# Nanobody variants against a bacterial BrnT family toxin

The target is a bacterial toxin of the BrnT family.

Target sequence: MARARFEWDSKKDEGNPEKHGVSFARAQFAFADPHRVIAEDIQHSSDERRHYCFGWVDGGILTVRFTFRNDVIRIFGAGYWRKGRRIYERENKIHRRASRRPQGYS

Starting nanobody sequence: QWQLVESGGGLVQAGGSLRLSCTASGFTSSIFLTGWYRQTAGNEREWVAFILSSGATNYADSVKGRFTISRDNAKNTVYLQMNSLKPEDTAVYYCATTGLFSTGYDSWGQGTPVTVSS

Modelled complex:
């Protein structure tokens, strides 16, 4: 049924909570937000396609930076960034008018 | 296009158990997330549980500790094991799937009714 897998560098993950308030293990739940927004980072995709996922995690809109290749989602960054929140709110205003999230998201 | 078929619903007494199945058929798919929802007449669908391609799961507060979502990739099937059922769990249960790059759910099943009698 489900085919894609998550991977990440464990050393980067260990440092991410202190820097950005979220682990990559928690960041995978942004992908469970049915209102999530996926965008390609065109400027930084020359050698390997890089993407953002904007989704609700732990009471905020999380920006997750990832690559996707051969059914593997590799997370290489995550944070509660204001630009990502703005993108999420803009896209969801167009799609659902209310920017609502699922009950308890999670 | 995926076709999703829910099965396993039925009539059960309070305190009983049921296992629902959501089986996908069709061509190549990058299904990333499978979720279960339920709906009573006149109400909006209520999220119940999901499972990601990673195996990570989450549950609505109303079902935590009683329901377990799992998968069997060889059979393209996701299960919802429902234990300690209550009359308020009575609903039509739907599964839904989505791909990584989709917004919202791409495909829904037709639903399987569950009735929990007191």
């Amino acid at each position: 049924m489900a085919r894609a897998r998550f991977e990440w560098d464990s050393k980067k993950d260990e440092g991410n909570p202190e820097k950005h308030g979220v682990s990559f293990a928690r960041a995978q739940f942004a992908f469970a937000d049915p209102h999530r927004v996926i965008a390609e980072d065109i400027q930084h995709s020359s050698d390997e396609r890089r993407h953002y996922c904007f989704g609700w995690v732990d009471g905020g809109i999380l920006t997750v930076r990832f690559t996707f290749r051969n059914d593997v989602i590799r997370i290489f960054g995550a944070g509660y960034w204001r630009k990502g929140r703005r993108i999420y709110e803009r896209e969801n205003k167009i799609h659902r008018r209310a920017s609502r999230r699922p009950q308890g998201y999670s | 296009q995926w076709q999703l078929v829910e099965s396993g619903g039925g009539l059960v007494q309070a305190g009983g158990s049921l296992r629902l199945s959501c089986t996908a058929s069709g061509f190549t798919s990058s299904i990333f997330l499978t979720g279960w929802y339920r709906q009573t007449a006149g109400n909006e669908r209520e999220w119940v549980a999901f499972i990601l391609s990673s195996g990570a799961t989450n549950y609505a507060d109303s079902v935590k500790g009683r329901f377990t979502i799992s998968r069997d990739n060889a059979k393209n099937t996701v299960y919802l094991q429902m234990n300690s059922l209550k009359p308020e769990d009575t609903a039509v249960y739907y599964c839904a799937t989505t791909g990584l790059f989709s917004t919202g759910y791409d495909s829904w099943g037709q639903g399987t009714p569950v009735t929990v009698s007191s």

All structures and binding effects described here are computed, and none has been measured.

## Design 1: T34I, F50W, T97L, L100F

Against the starting nanobody, which is the first reference, T34I, F50W, T97L and L100F are predicted to make a poorer binder. The mutations span all three binding loops (CDRs), adding bulk or hydrophobicity. Neither sequence can be placed reliably on the target, so contacts cannot explain the loss. The reference stays.

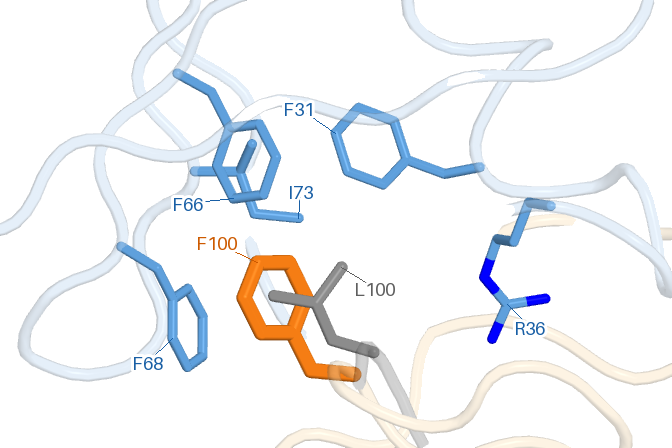
L100F near target F31, R36, F66, F68 and I73, with the old side chain gray, the new one orange and target residues blue. These views use one predicted model apiece and draw its polar contacts as dashes; some don't hold up in repeat predictions, and the text doesn't count them.

## Design 2: F50L

If you make F50L in CDR2, predicted binding goes up sharply. The nanobody now takes a defined position, with its L50 against target F29 and A32 on a helix. Leucine remains hydrophobic and may fit more easily than an aromatic ring in this sequence context. This design becomes the reference.

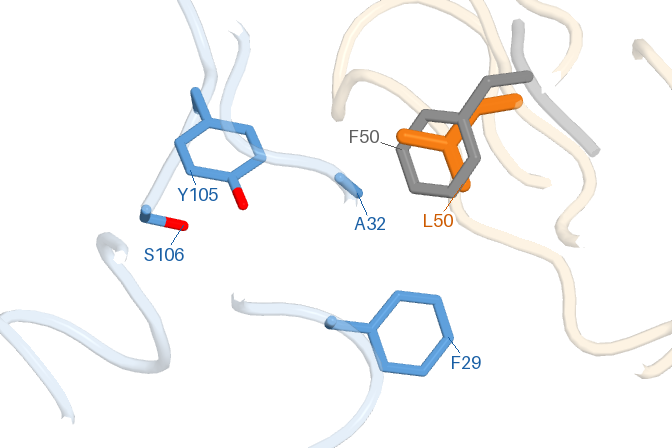
F50L with target F29, A32, Y105 and S106.

## Design 3: A56L, F101W

With A56L and F101W, the modelled interaction is greatly reinforced. Binder A56 touches target F29, while leucine also reaches Q28. In CDR3, W101 meets the same target strand residues as phenylalanine: I38, H51, F66 and F68. Both larger side chains plausibly bury more nonpolar surface, though their contributions cannot be separated. Both carry forward into the new reference.

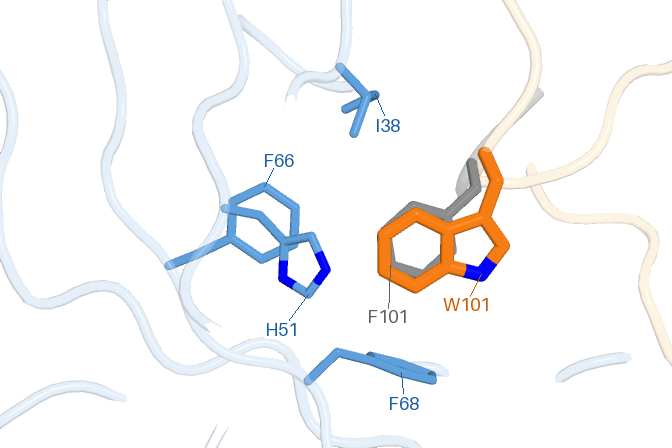
F101W with target I38, H51, F66 and F68.

## Design 4: T28I, L56A, W101F, G104N

The T28I, L56A, W101F and G104N variant's engagement with the target is predicted to fade. Binder position 28 stays peripheral, while 56 and 101 keep their partners with smaller side chains. Binder G104's backbone hydrogen bond to target P34 disappears with asparagine, and the nanobody shifts. Reduced burial and the missing bond could both contribute. The reference remains design 3.

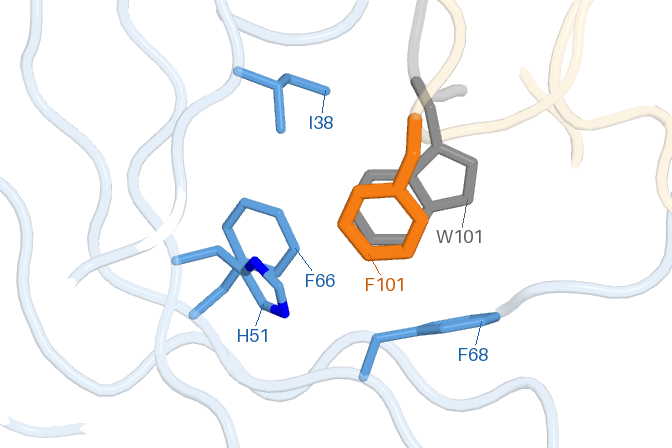
W101F with target I38, H51, F66 and F68.

## Design 5: I31L, L33I, L50D, L100I

For I31L, L33I, L50D and L100I, computed affinity is far lower than for the reference. In the reference, binder I31 touches target M1, binder L33 and L50 meet target A32, and binder L100 lies against target F31, F68 and I73. The variant has no dependable placement and is dropped. A charge at the nonpolar position 50 is a plausible cause, although altered branching at the other sites may also matter.

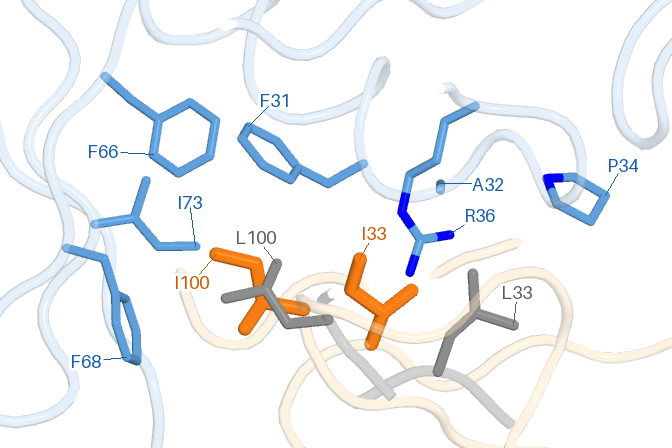
L100I and L33I with target F31, A32, P34, R36, F66, F68 and I73.

## Design 6: S29Y, T103Q

Against the reference, S29Y and T103Q are predicted to leave a weaker binder. Binder S29 makes a backbone hydrogen bond with target A2, whereas tyrosine finds no lasting partner. Binder T103 touches target H35 and bonds to the R36 backbone, while glutamine bonds to target H95 instead. This pair alone cannot show which change is costly, and neither is kept.

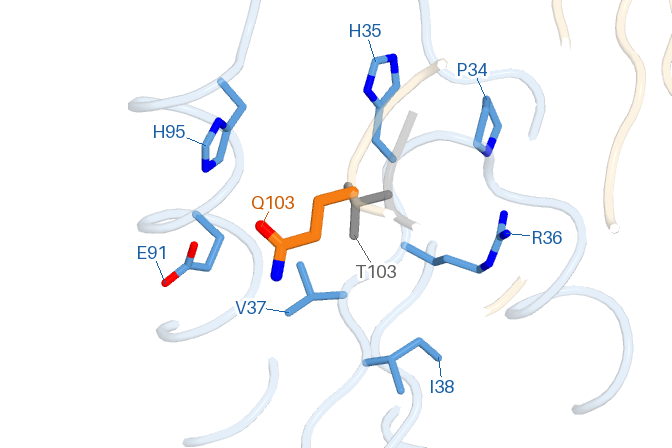
T103Q with target P34, H35, R36, V37, I38, E91 and H95.

## Design 7: L52F

If you make L52F alone, predicted binding goes down. Binder L52 sits among target F6, F31 and A32. Phenylalanine keeps these and adds F29, but binder L50 loses target A32 and binder S54 stops resting against target F6. The ring seems to crowd its CDR2 neighbours, so an added contact need not mean a better fit. Leucine stays.

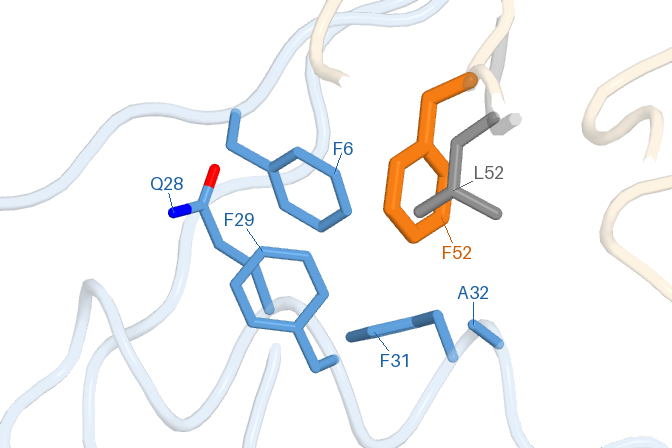
L52F with target F6, Q28, F29, F31 and A32.

## Design 8: S53W

Due to S53W, the modelled interaction is undermined. Binder S53 hydrogen-bonds to the backbone of target A4. Tryptophan leans on target R5 instead, and neighbouring binder S54 also loses its backbone bond to A4. A small polar residue probably lets the two chains approach closely enough to pair, and serine is retained.

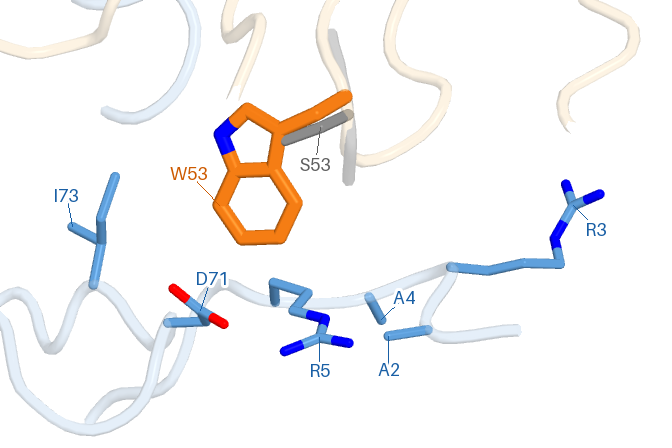
S53W with target A2, R3, A4, R5, D71 and I73.

## Design 9: T103Q

The T103Q variant's engagement is expected to remain about steady. Glutamine gives up threonine's contacts with target H35 and R36 and hydrogen-bonds to target N92, which may compensate. This points to S29Y as the likelier source of the loss in design 6. The reference keeps T103.

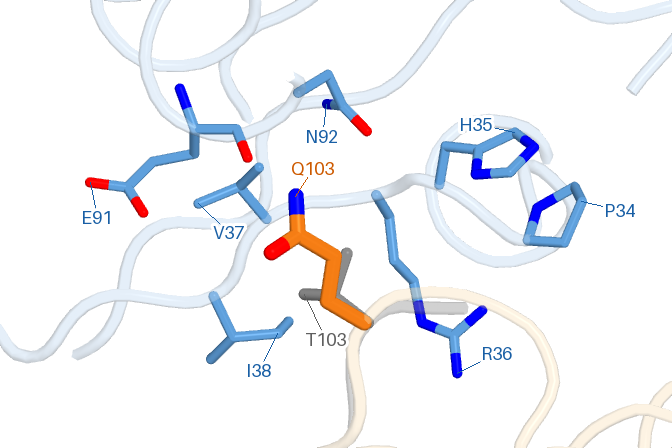
T103Q with target P34, H35, R36, V37, I38, E91 and N92.

## Design 10: G104H, Y105T

With G104H and Y105T, predicted affinity is lower than the reference's. Both original CDR3 residues hold target P34, G104 through a backbone hydrogen bond and Y105 through packing. Neither replacement keeps a stable contact. Binder W47 and L50 now touch that proline, apparently without making up the loss, and the pair is set aside.

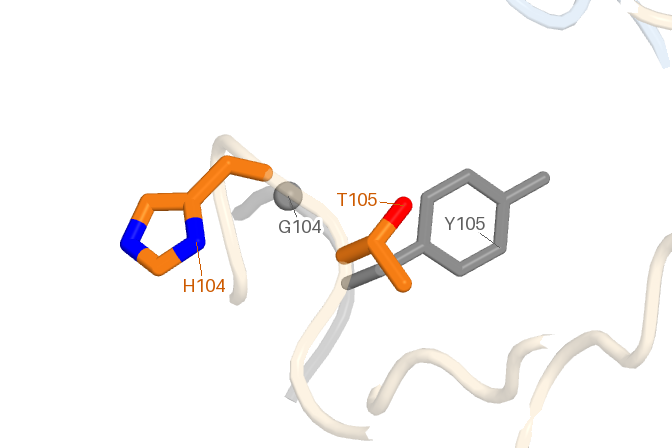
G104H and Y105T, with the old binder laid onto the new pose and no target residue close enough to draw.

## Design 11: L52I, L56F, G104Y, Y105R

Against the reference, L52I, L56F, G104Y and Y105R are predicted to make a much poorer binder. The CDR2 replacements keep their target partners. Binder Y104 trades the backbone bond with target P34 for hydrogen bonds to target E91 and H95, and binder R105 makes no persistent contact. Losing CDR3's hold on P34 again accompanies a decline, though no mutation is isolated. None is kept.

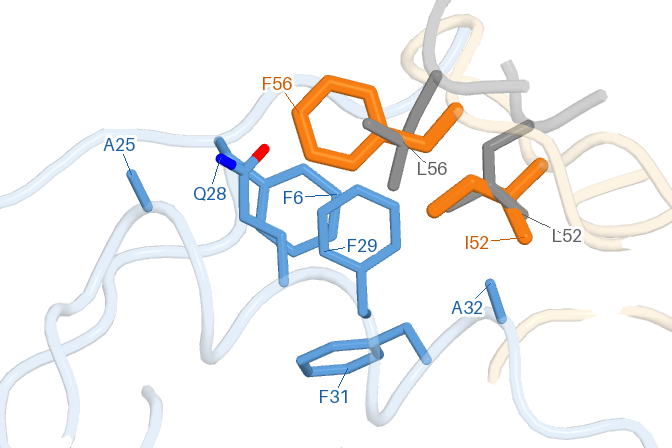
L52I and L56F with target F6, A25, Q28, F29, F31 and A32.

## Design 12: S30D, L50F, N58D, S102R

If you make S30D, L50F, N58D and S102R, predicted binding goes up. Binder F50 covers target F29 as well as A32, and binder L33 gains target P34. Binder D58 lies against target F29 as asparagine does, while binder D30 and R102 only graze target M1 and R36, respectively.

Phenylalanine thus returns to position 50, despite the large gain on replacing it in design 2. Its effect may depend on the surrounding sequence, now including L56 and W101, or the other mutations may offset a cost. All four carry forward into the new reference.

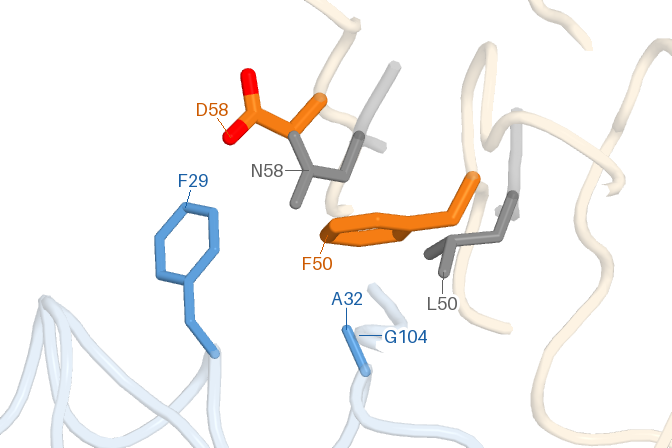
L50F and N58D with target F29, A32 and G104.

## Design 13: L33T, L52F, G99S, W101F

Due to L33T, L52F, G99S and W101F, the computed interaction is severely undermined. In the reference, binder L33 touches target A32 and P34, binder G99 bonds through its backbone to target R36, and binder L52 and W101 cover hydrophobic patches. No reliable arrangement emerges for the variant, so the damage cannot be traced to one contact. The reference remains design 12.

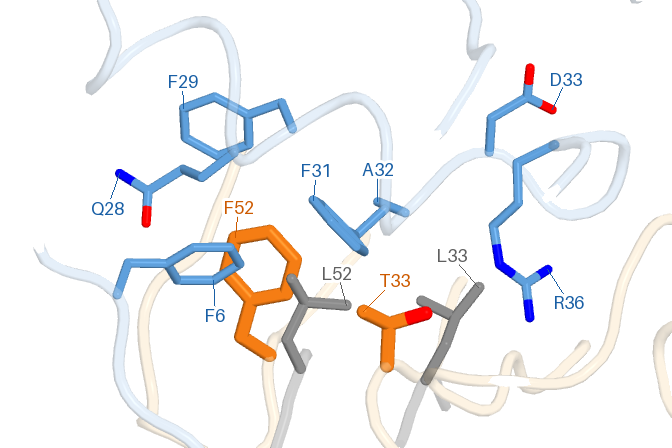
L52F and L33T with target F6, Q28, F29, F31, A32, D33 and R36.

## Design 14: S29I, Y105I

The S29I and Y105I variant's engagement is predicted to fade sharply. In the reference, binder S29 pairs its backbone with target M1, and binder Y105 rests on target P34. The variant cannot be positioned with confidence and is dropped. Aromatic rings often pack well against proline, which isoleucine may fail to reproduce, but either mutation could be responsible.

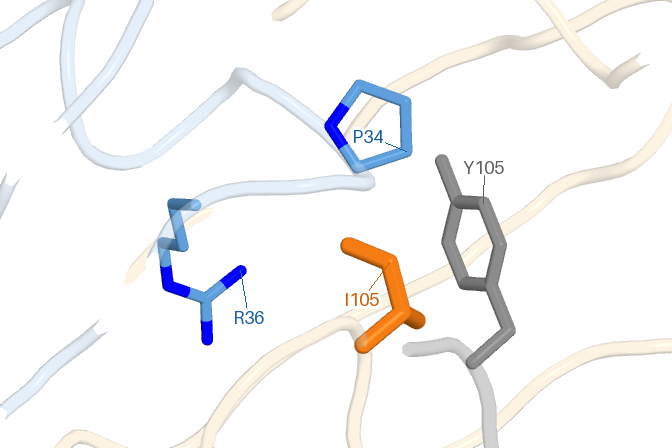
Y105I with target P34 and R36.

## Design 15: L52F, W101F

For L52F with W101F, computed affinity is far below the reference's. Both positions keep their target partners, but binder L33, S54 and T103 lose their packing against target P34, F6 and H35, respectively. L52F alone costs less in design 7, suggesting that the smaller ring at 101 adds to the loss, although the references differ. Neither mutation is kept.

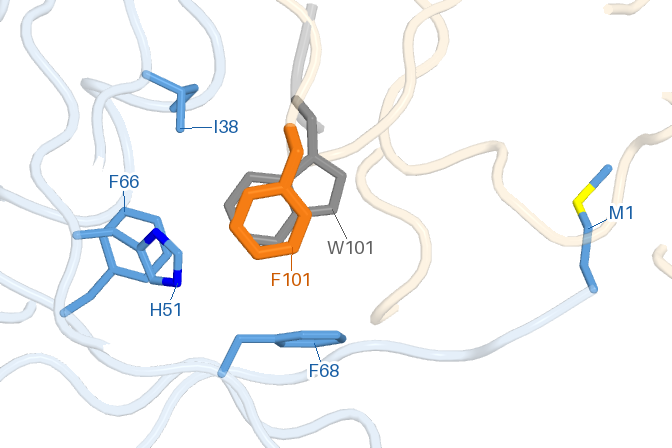
W101F with target M1, I38, H51, F66 and F68.

## Design 16: L56G, D58N, R102S, T103S

Against the reference, L56G, D58N, R102S and T103S are predicted to leave a much weaker binder. Glycine at 56 loses target Q28 and F29, and serine at 103 loses the contact with target H35 and the bond to R36. Binder N58 still touches target F29, and binder S102 gains a backbone bond to R36. The nanobody shifts, drawing its L52 off target F31 and A32. Trimming side chains in both loops plausibly loosens the fit, and the reference stands.

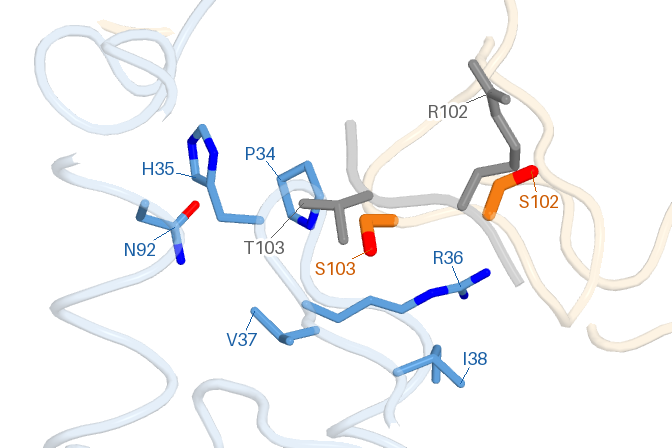
T103S and R102S with target P34, H35, R36, V37, I38 and N92.

## Design 17: S53D, Y105H

If you make S53D and Y105H, predicted binding drops steeply. In the reference, binder S53 bonds to the target A4 backbone and binder Y105 covers target P34. Aspartate cannot donate a hydrogen bond as serine does, and histidine offers a smaller, more polar ring. These explanations are tentative because the variant has no trustworthy placement. Neither mutation carries forward.

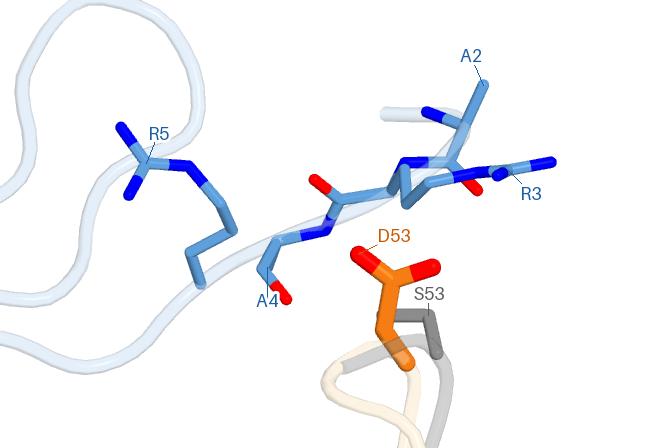
S53D, with the variant laid onto the earlier design's pose, near target A2, R3, A4 and R5.

## The highest-ranked design and what the target favors

Design 12 ranks highest, with predicted binding far better than the starting nanobody's and a confidently modelled interface. It differs from the start by S30D, A56L, N58D, F101W and S102R.

Final sequence: QWQLVESGGGLVQAGGSLRLSCTASGFTSDIFLTGWYRQTAGNEREWVAFILSSGLTDYADSVKGRFTISRDNAKNTVYLQMNSLKPEDTAVYYCATTGLWRTGYDSWGQGTPVTVSS

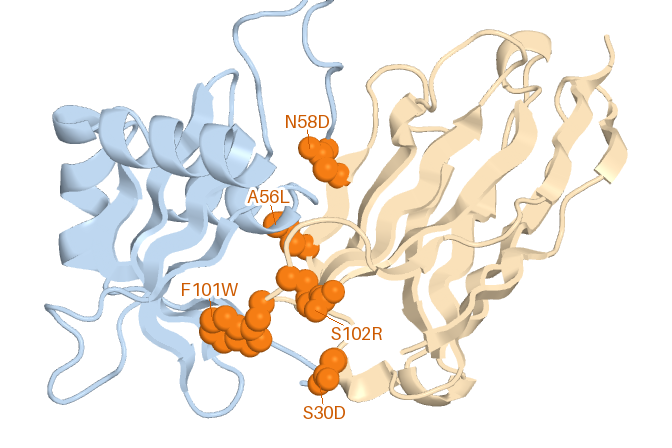
The whole final complex, with the target pale blue, the binder pale orange and side chains that differ from the start as orange spheres.

The predictions favor hydrophobic side chains sized to their sites. In CDR3, L100 meets target F31, F68 and I73, while the broad ring of binder W101 covers target I38, H51, F66 and F68. Around the target helix bearing F29 and A32, they favor leucine at binder positions 33, 52 and 56, and leucine or phenylalanine at 50, depending on context. Binder F32 adds packing against target A4, F31 and I73.

They also favor small residues where the binder hydrogen-bonds to target loops: S29 with target M1, S53 and S54 with target A4, G99 with target R36, and G104 with target P34. Tyrosine at binder position 105 covers that same proline, while position 103 tolerates threonine or glutamine.

Single mutations argue against phenylalanine at binder position 52 and tryptophan at 53. With less certainty, because the mutations come in groups, the predictions also disfavor aspartate at 50 or 53, bulk at 29, smaller side chains at 56 or 101, and replacing the binder's G104 or Y105.